Minibinder changes against a TACK group nucleotidyl transferase domain

The binder covered a surface of helices, strands and loops on a polymerase nucleotidyl transferase domain-containing protein from the TACK group. A hydrophobic patch lay there among acidic and basic side chains, and the 75-residue minibinder met it with its first and third helices. All structures and binding outcomes described here were computed, and none was measured.

Target sequence: MYRHIEYLKKTRKDLEENLEKYLSDLKSLAEKHGGKAYIFGSYLRGENIAASDIDILIEIPDNIDRLSVLHEARKVAPNTRIEIHVLNKRDAEIFKELIKDYKEITQNGKHEK

Starting binder, the initial running best: NRRARRRRIRKMLRVVMKLFEDAELNGAGELSLEEFEAQLEEFGALAGIADDDEEDQELVRKFYNFYRSLRRRSR

A model of the two together, with the target as the first chain:
Amino acid sequence: MYRHIEYLKKTRKDLEENLEKYLSDLKSLAEKHGGKAYIFGSYLRGENIAASDIDILIEIPDNIDRLSVLHEARKVAPNTRIEIHVLNKRDAEIFKELIKDYKEITQNGKHEK
Amino acid sequence: NRRARRRRIRKMLRVVMKLFEDAELNGAGELSLEEFEAQLEEFGALAGIADDDEEDQELVRKFYNFYRSLRRRSR
């Protein structure tokens, strides 16, 4: 029980210390494949990062294998508090319409819409 | 409530993406709307949705249509 709580504290601390690096690396990964990366969810609204998951959308061209990019992204940002979604551009547009609030990840792990 | 609605949207989205990944990996067949709703309920994505709330029912149908769209393009 207490061992599990210590694990959760470790993933929270890792996220707080490394989130900017993870976002920058996810952006670079998306661009490597000719795509873009976006952040959405509670982090975008300034809610407590330690109490909330970080939600990422990576959009890629149709000719790029979705699952391959998904597995690469999970290796680049290996914190389980980061929820990663990969879609082609057409499906990503539908995804963005459903969530409504999102921002593109730009240089140095910052984001803009 | 806007916060609760956004949480439901995020949960529904996670279910859709899970079902799509399962279809890609395991060849699972397309769910009917009723089966899709059962999956949403199992994962707690329907918590607080009233059966007579037209806006919430339309949201469920939008996510079902998205799920079907993802599956049909991957085939």

Given leucine in place of Ile9 and tryptophan in place of Phe63, the binder was predicted to bind far worse. Ile9, on the first helix, had rested against target Ile99, and Phe63, on the third, against target Leu98. The variant could not be placed reliably, so which change disturbed the fit remained unknown.

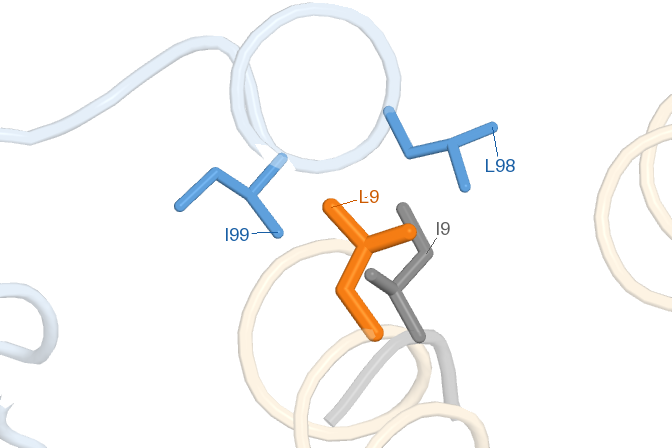
Leucine in place of binder Ile9 near target Leu98 and Ile99, with the old side chain gray, the new one orange and target residues blue. Each close-up shows one of several predicted models, with close polar atoms joined by dashes; the text counts only contacts that most of the models share.

Lysine in place of Arg10 and threonine in place of Arg73 presumably made the binder inferior to the running best. On the first helix, Lys10 kept the salt bridge to target Asp55 but lost arginine's packing against it. On the third, Thr73 no longer met the like charge of target Arg90, but traded a salt bridge with target Asp91 for a hydrogen bond. Other contacts shifted too, obscuring the cause.

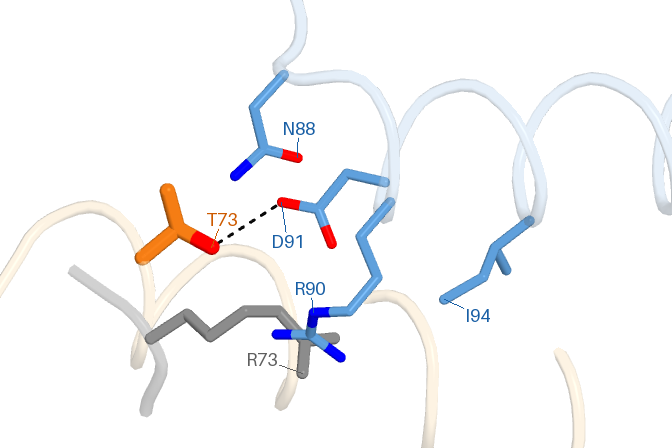
Threonine in place of binder Arg73, with target Arg90, Asp91 and Ile94.

The variant with histidine in place of Phe63 and glycine in place of Ser69 probably bound far worse. No dependable pose emerged. Histidine put a polar ring where the binder had met target Leu98, while glycine, replacing a serine that only grazed target Asp91 and Ile94, may have loosened the third helix.

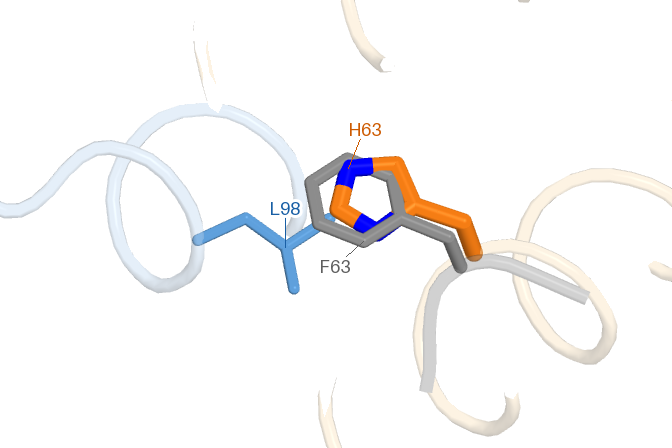
Histidine in place of binder Phe63 near target Leu98, with the variant laid onto the earlier pose.

Lysine in place of Arg10 was evaluated with proline in place of Phe66, and the result was a looser predicted binder. The pose changed, and neither new residue held a lasting contact. Arg10 had paired with target Asp55, and Phe66 had covered target Ile94, Phe95 and Leu98. Proline removed that ring and tends to break helices, a plausible cause that was not tested alone.

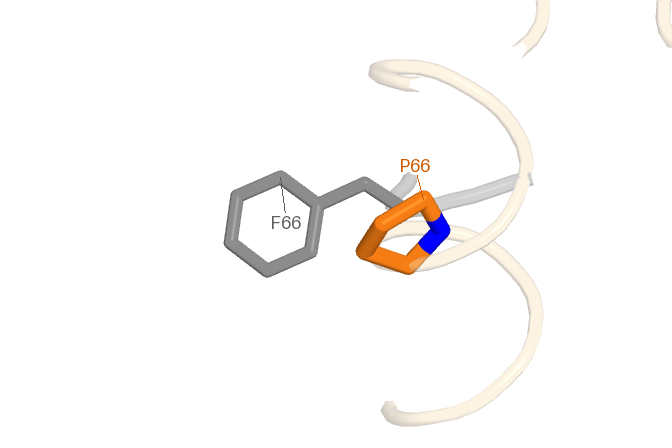
Proline in place of binder Phe66, with the old binder laid onto the new pose and no target residue close enough to draw.

Once it had aspartate in place of Glu21 and glutamine in place of Glu24, the binder was expected to bind more tightly. On the first helix, Glu21 had paired with target Arg74, but the shorter Asp21 paired with target Arg66. Gln24 exchanged its position's salt bridge to that arginine for a hydrogen bond and stayed against target Leu67, while binder Phe20 gained contact with target Leu87. An acid and an amide may have suited Arg66 well together. Both changes entered the running best.

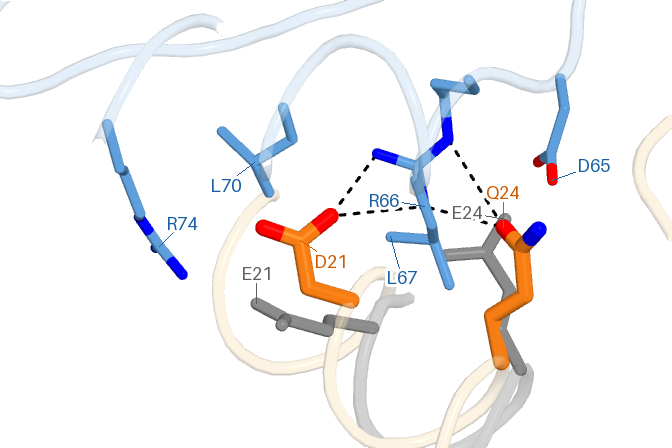
Aspartate and glutamine in place of binder Glu21 and Glu24, with target Arg66, Leu67 and Arg74.

Given glutamate in place of both Arg10 and Leu25, the binder was predicted to bind better. Arg10 had paired with target Asp55 but sat near the positive charge of target Arg45. Glu10 reversed this, pairing with Arg45 while lying near Asp55, and also settled against target Phe40 and Gly41. Farther along the first helix, Glu25 kept leucine's contact with target Leu67 and added a hydrogen bond to target His71. Binder Arg7 also gained a salt bridge to target Glu47. Either change could have supplied the benefit, and both were carried forward.

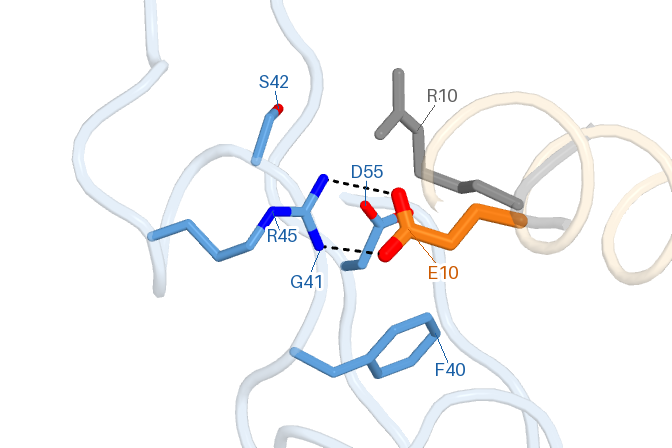
Glutamate in place of binder Arg10, with target Phe40, Gly41, Arg45 and Asp55.

Lysine in place of Arg6 and aspartate in place of Met17 presumably left the binder far inferior to the running best. The model found no trustworthy pose. Both sat on the first helix, where Arg6 had paired with target Asp101 and Met17 had nestled against target His85, Leu87 and Phe95. A short, charged side chain in that largely hydrophobic site seemed the likelier problem, though the changes were not separated.

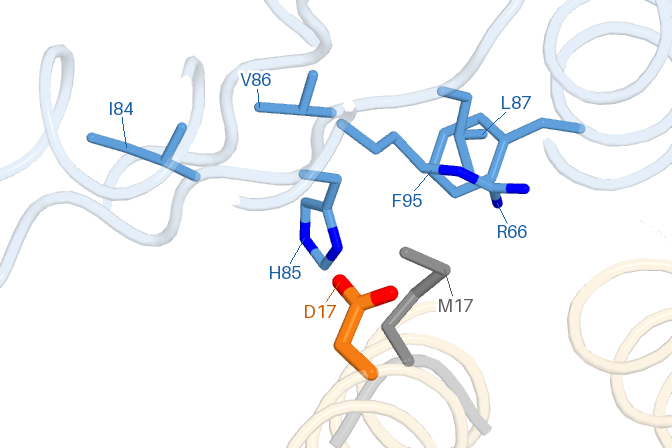
Aspartate in place of binder Met17, with target His85, Leu87 and Phe95.

The variant with tyrosine in place of Leu70 and tryptophan in place of Arg75 probably bound far worse. On the third helix, Tyr70 kept leucine's contact with target Asp91 and added a hydrogen bond to target Arg66, while binder Lys62 lost touch with target Leu98. Position 75, at the binder's tail, held no stable contact either way. The larger ring may have displaced the helix, but the contacts did not explain so large a loss.

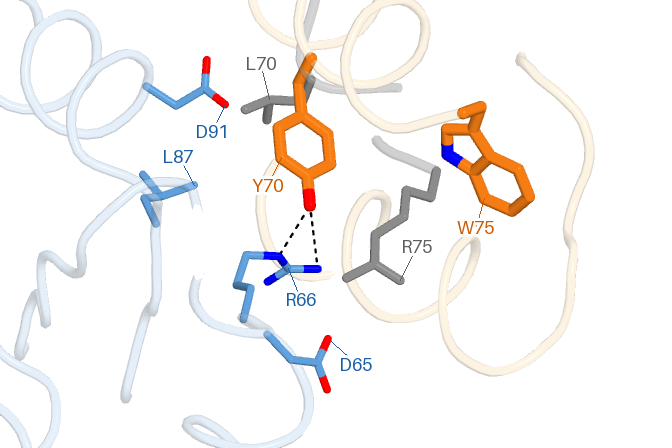
Tyrosine and tryptophan in place of binder Leu70 and Arg75, with target Arg66, Leu87 and Asp91.

Arginine in place of Ser69 was evaluated with glutamine in place of Arg75, and predicted binding was about as tight as in the running best. Where serine had made no lasting contact, Arg69 paired with target Asp91 and lay against target Ile94. It also approached the like charge of target Arg90, against which binder Arg73 stopped packing. Gln75 stayed unengaged, and neither change was kept.

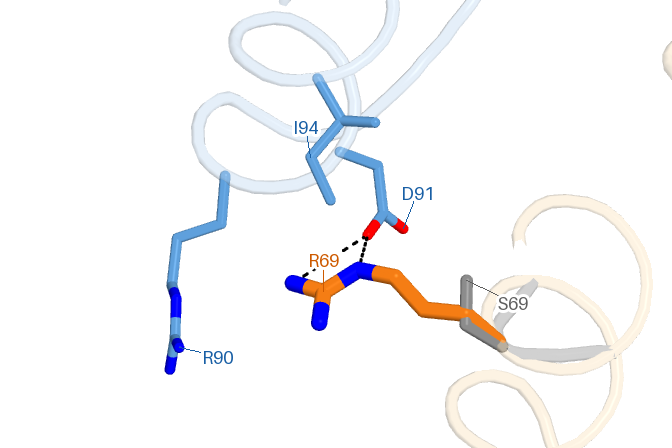
Arginine in place of binder Ser69, with target Arg90, Asp91 and Ile94.

Once tyrosine stood in place of Phe20, the binder was expected to bind much as before. Either ring lay against target Arg66 and Leu87, and the hydroxyl found no evident partner. Binder Glu10 lost contact with target Phe40 and Gly41 at no apparent cost. Phenylalanine stayed.

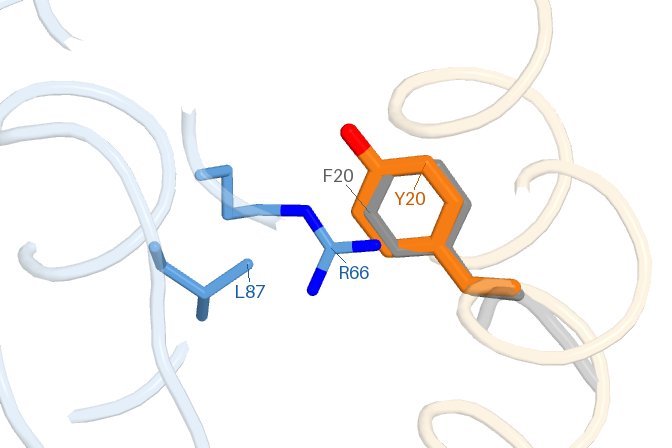
Tyrosine in place of binder Phe20, with target Arg66 and Leu87.

Given arginine in place of Gln24 and histidine in place of Arg75, the binder was predicted to bind worse. Arg24 still touched target Leu67 but lost the hydrogen bond to target Arg66, and His75 formed no stable contact. Exchanging a hydrogen-bond acceptor for a positive charge near that arginine was the more plausible cause.

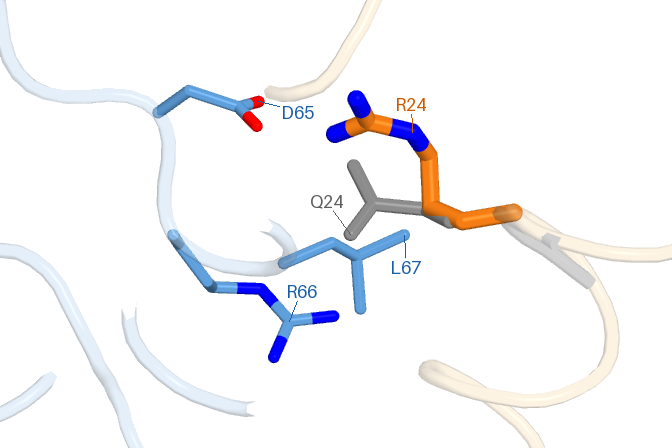
Arginine in place of binder Gln24, with target Arg66 and Leu67.

Arginine in place of Ser69, on its own, presumably put the binder on par with the running best. It again reached target Asp91 and Ile94, and binder Arg73 again lost its packing against target Arg90. With Arg73 already paired to Asp91, a second arginine perhaps had little to add. Serine stayed.

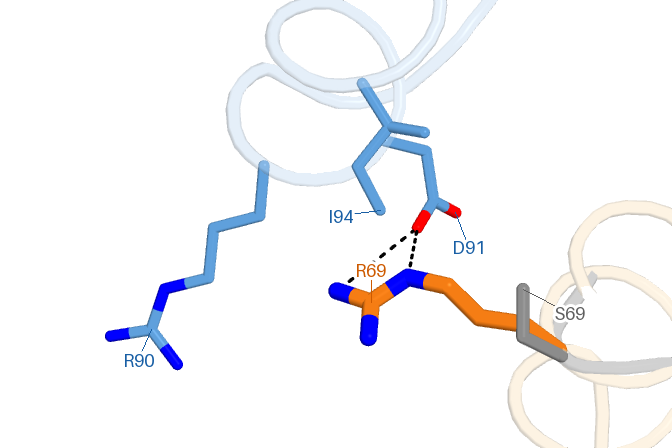
Arginine in place of binder Ser69, beside target Arg90, Asp91 and Ile94.

The variant with arginine in place of Lys62 probably bound about equally well. Lysine had leaned from the third helix onto target Leu98, whereas arginine only brushed it, suggesting that this contact mattered little. Lysine was retained.

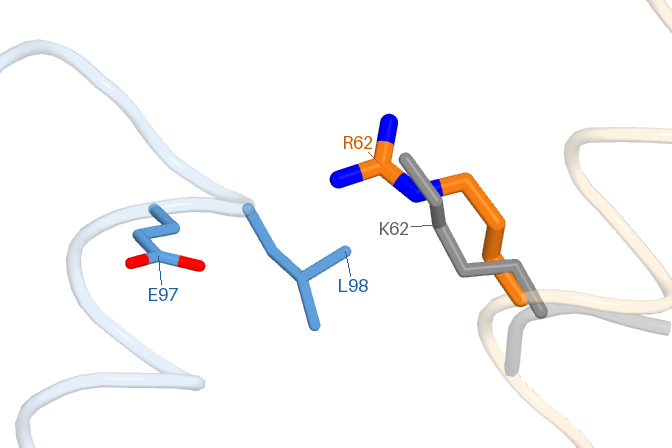
Arginine in place of binder Lys62, with target Glu97 and Leu98.

Aspartate in place of Asn65 was evaluated, and the modelled binder was about as tight as the running best. Neither side chain at this third-helix position engaged the target consistently, so the new charge apparently had nothing to act on. Asparagine stayed.

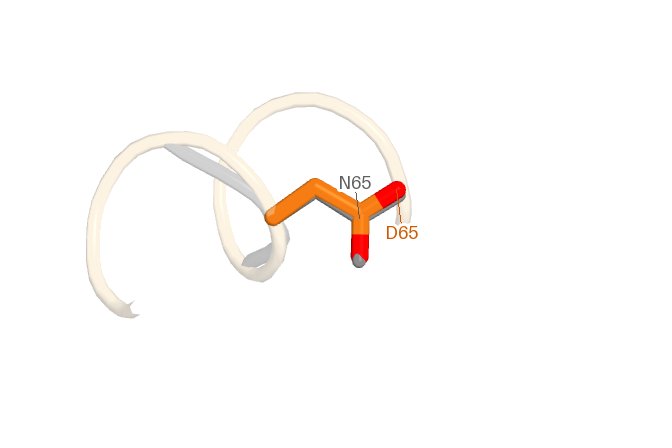
Aspartate in place of binder Asn65, with no target residue close enough to draw.

Once isoleucine stood in place of Phe63, the binder was expected to bind more tightly. Both side chains touched target Leu98, but binder Arg6 now left the like charge of target Arg45 and lay against target Lys100. A smaller nonpolar residue may have let the helices seat better, consistent with the poor showing of the variants containing bulky tryptophan or polar histidine here. Ile63 joined the running best.

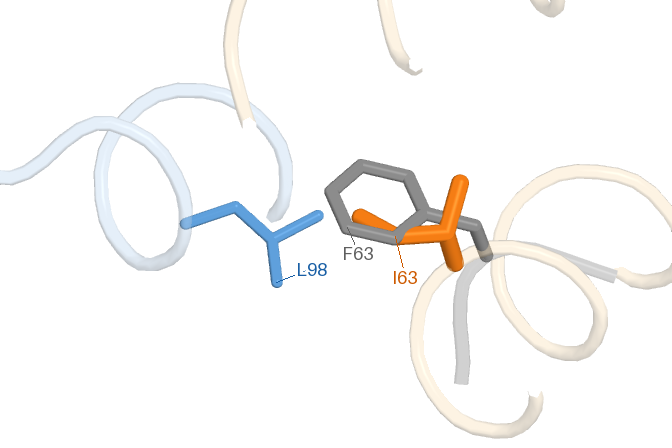
Isoleucine in place of binder Phe63, with target Leu98.

Given tyrosine in place of Phe20, now alongside Ile63, the binder was predicted to bind about the same. The ring again kept its contacts with target Arg66 and Leu87, so the hydroxyl seemed tolerated but unrewarded. Phenylalanine was retained.

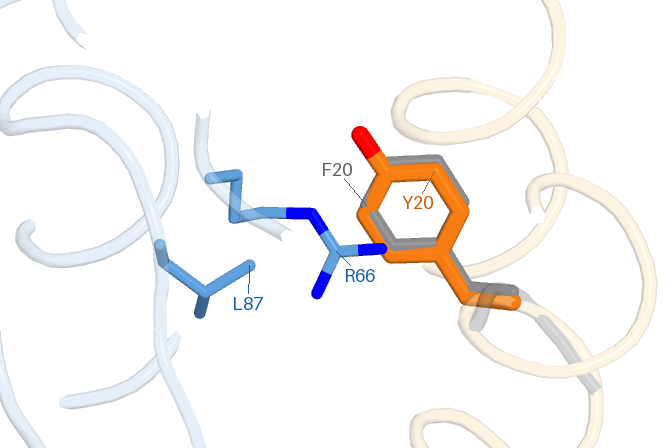
Tyrosine in place of binder Phe20, beside target Arg66 and Leu87.

Tyrosine in place of Arg3 presumably left the binder level with the running best. Near the start of the first helix, it traded a salt bridge with target Glu47 for packing against Glu47 and Arg45, apparently an even exchange. Arginine stayed.

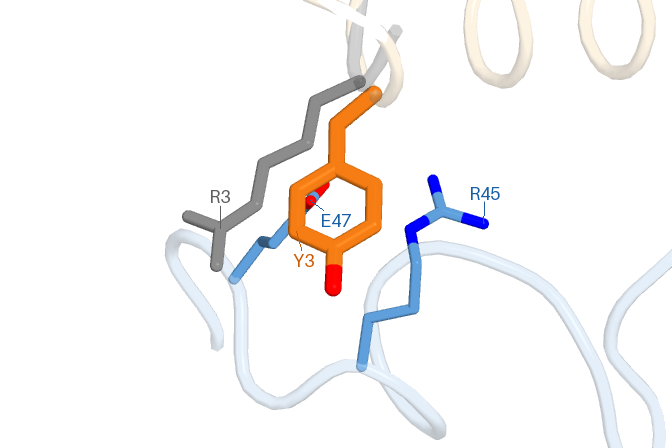
Tyrosine in place of binder Arg3, with target Arg45 and Glu47.

The best design overall carried Glu10, Asp21, Gln24, Glu25 and Ile63. It had a confidently modelled interface and was predicted to bind far better than the starting binder.

Final sequence: NRRARRRRIEKMLRVVMKLFDDAQENGAGELSLEEFEAQLEEFGALAGIADDDEEDQELVRKIYNFYRSLRRRSR

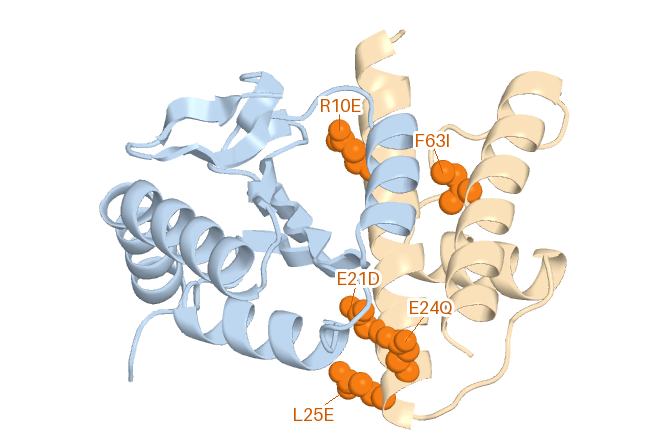
The final complex, with the target pale blue, the binder pale orange and side chains differing from the start as orange spheres.

The predictions favored a nonpolar center, with binder Ile9, Leu13, Met17, Phe20, Ile63 and Phe66 covering target Leu87, Ile94, Phe95 and Leu98. Isoleucine outperformed phenylalanine at binder position 63, while position 20 accepted phenylalanine or tyrosine. Around that center, the favored binder offered acids at positions 10, 21 and 25 to target Arg45, Arg66 and His71, and an amide at 24 to Arg66, although these gains came in pairs. Its arginines at 3, 6, 7, 14 and 73 met the target's Glu47, Asp55, Asp91 and Asp101.

The predictions argued against a charge at binder position 17, a positive side chain at 24, tryptophan or histidine at 63, proline at 66, glycine at 69 and tyrosine at 70, though each was tried only alongside another change. Single changes at binder positions 3, 62, 65 and 69 brought no computed gain, even when they added a salt bridge.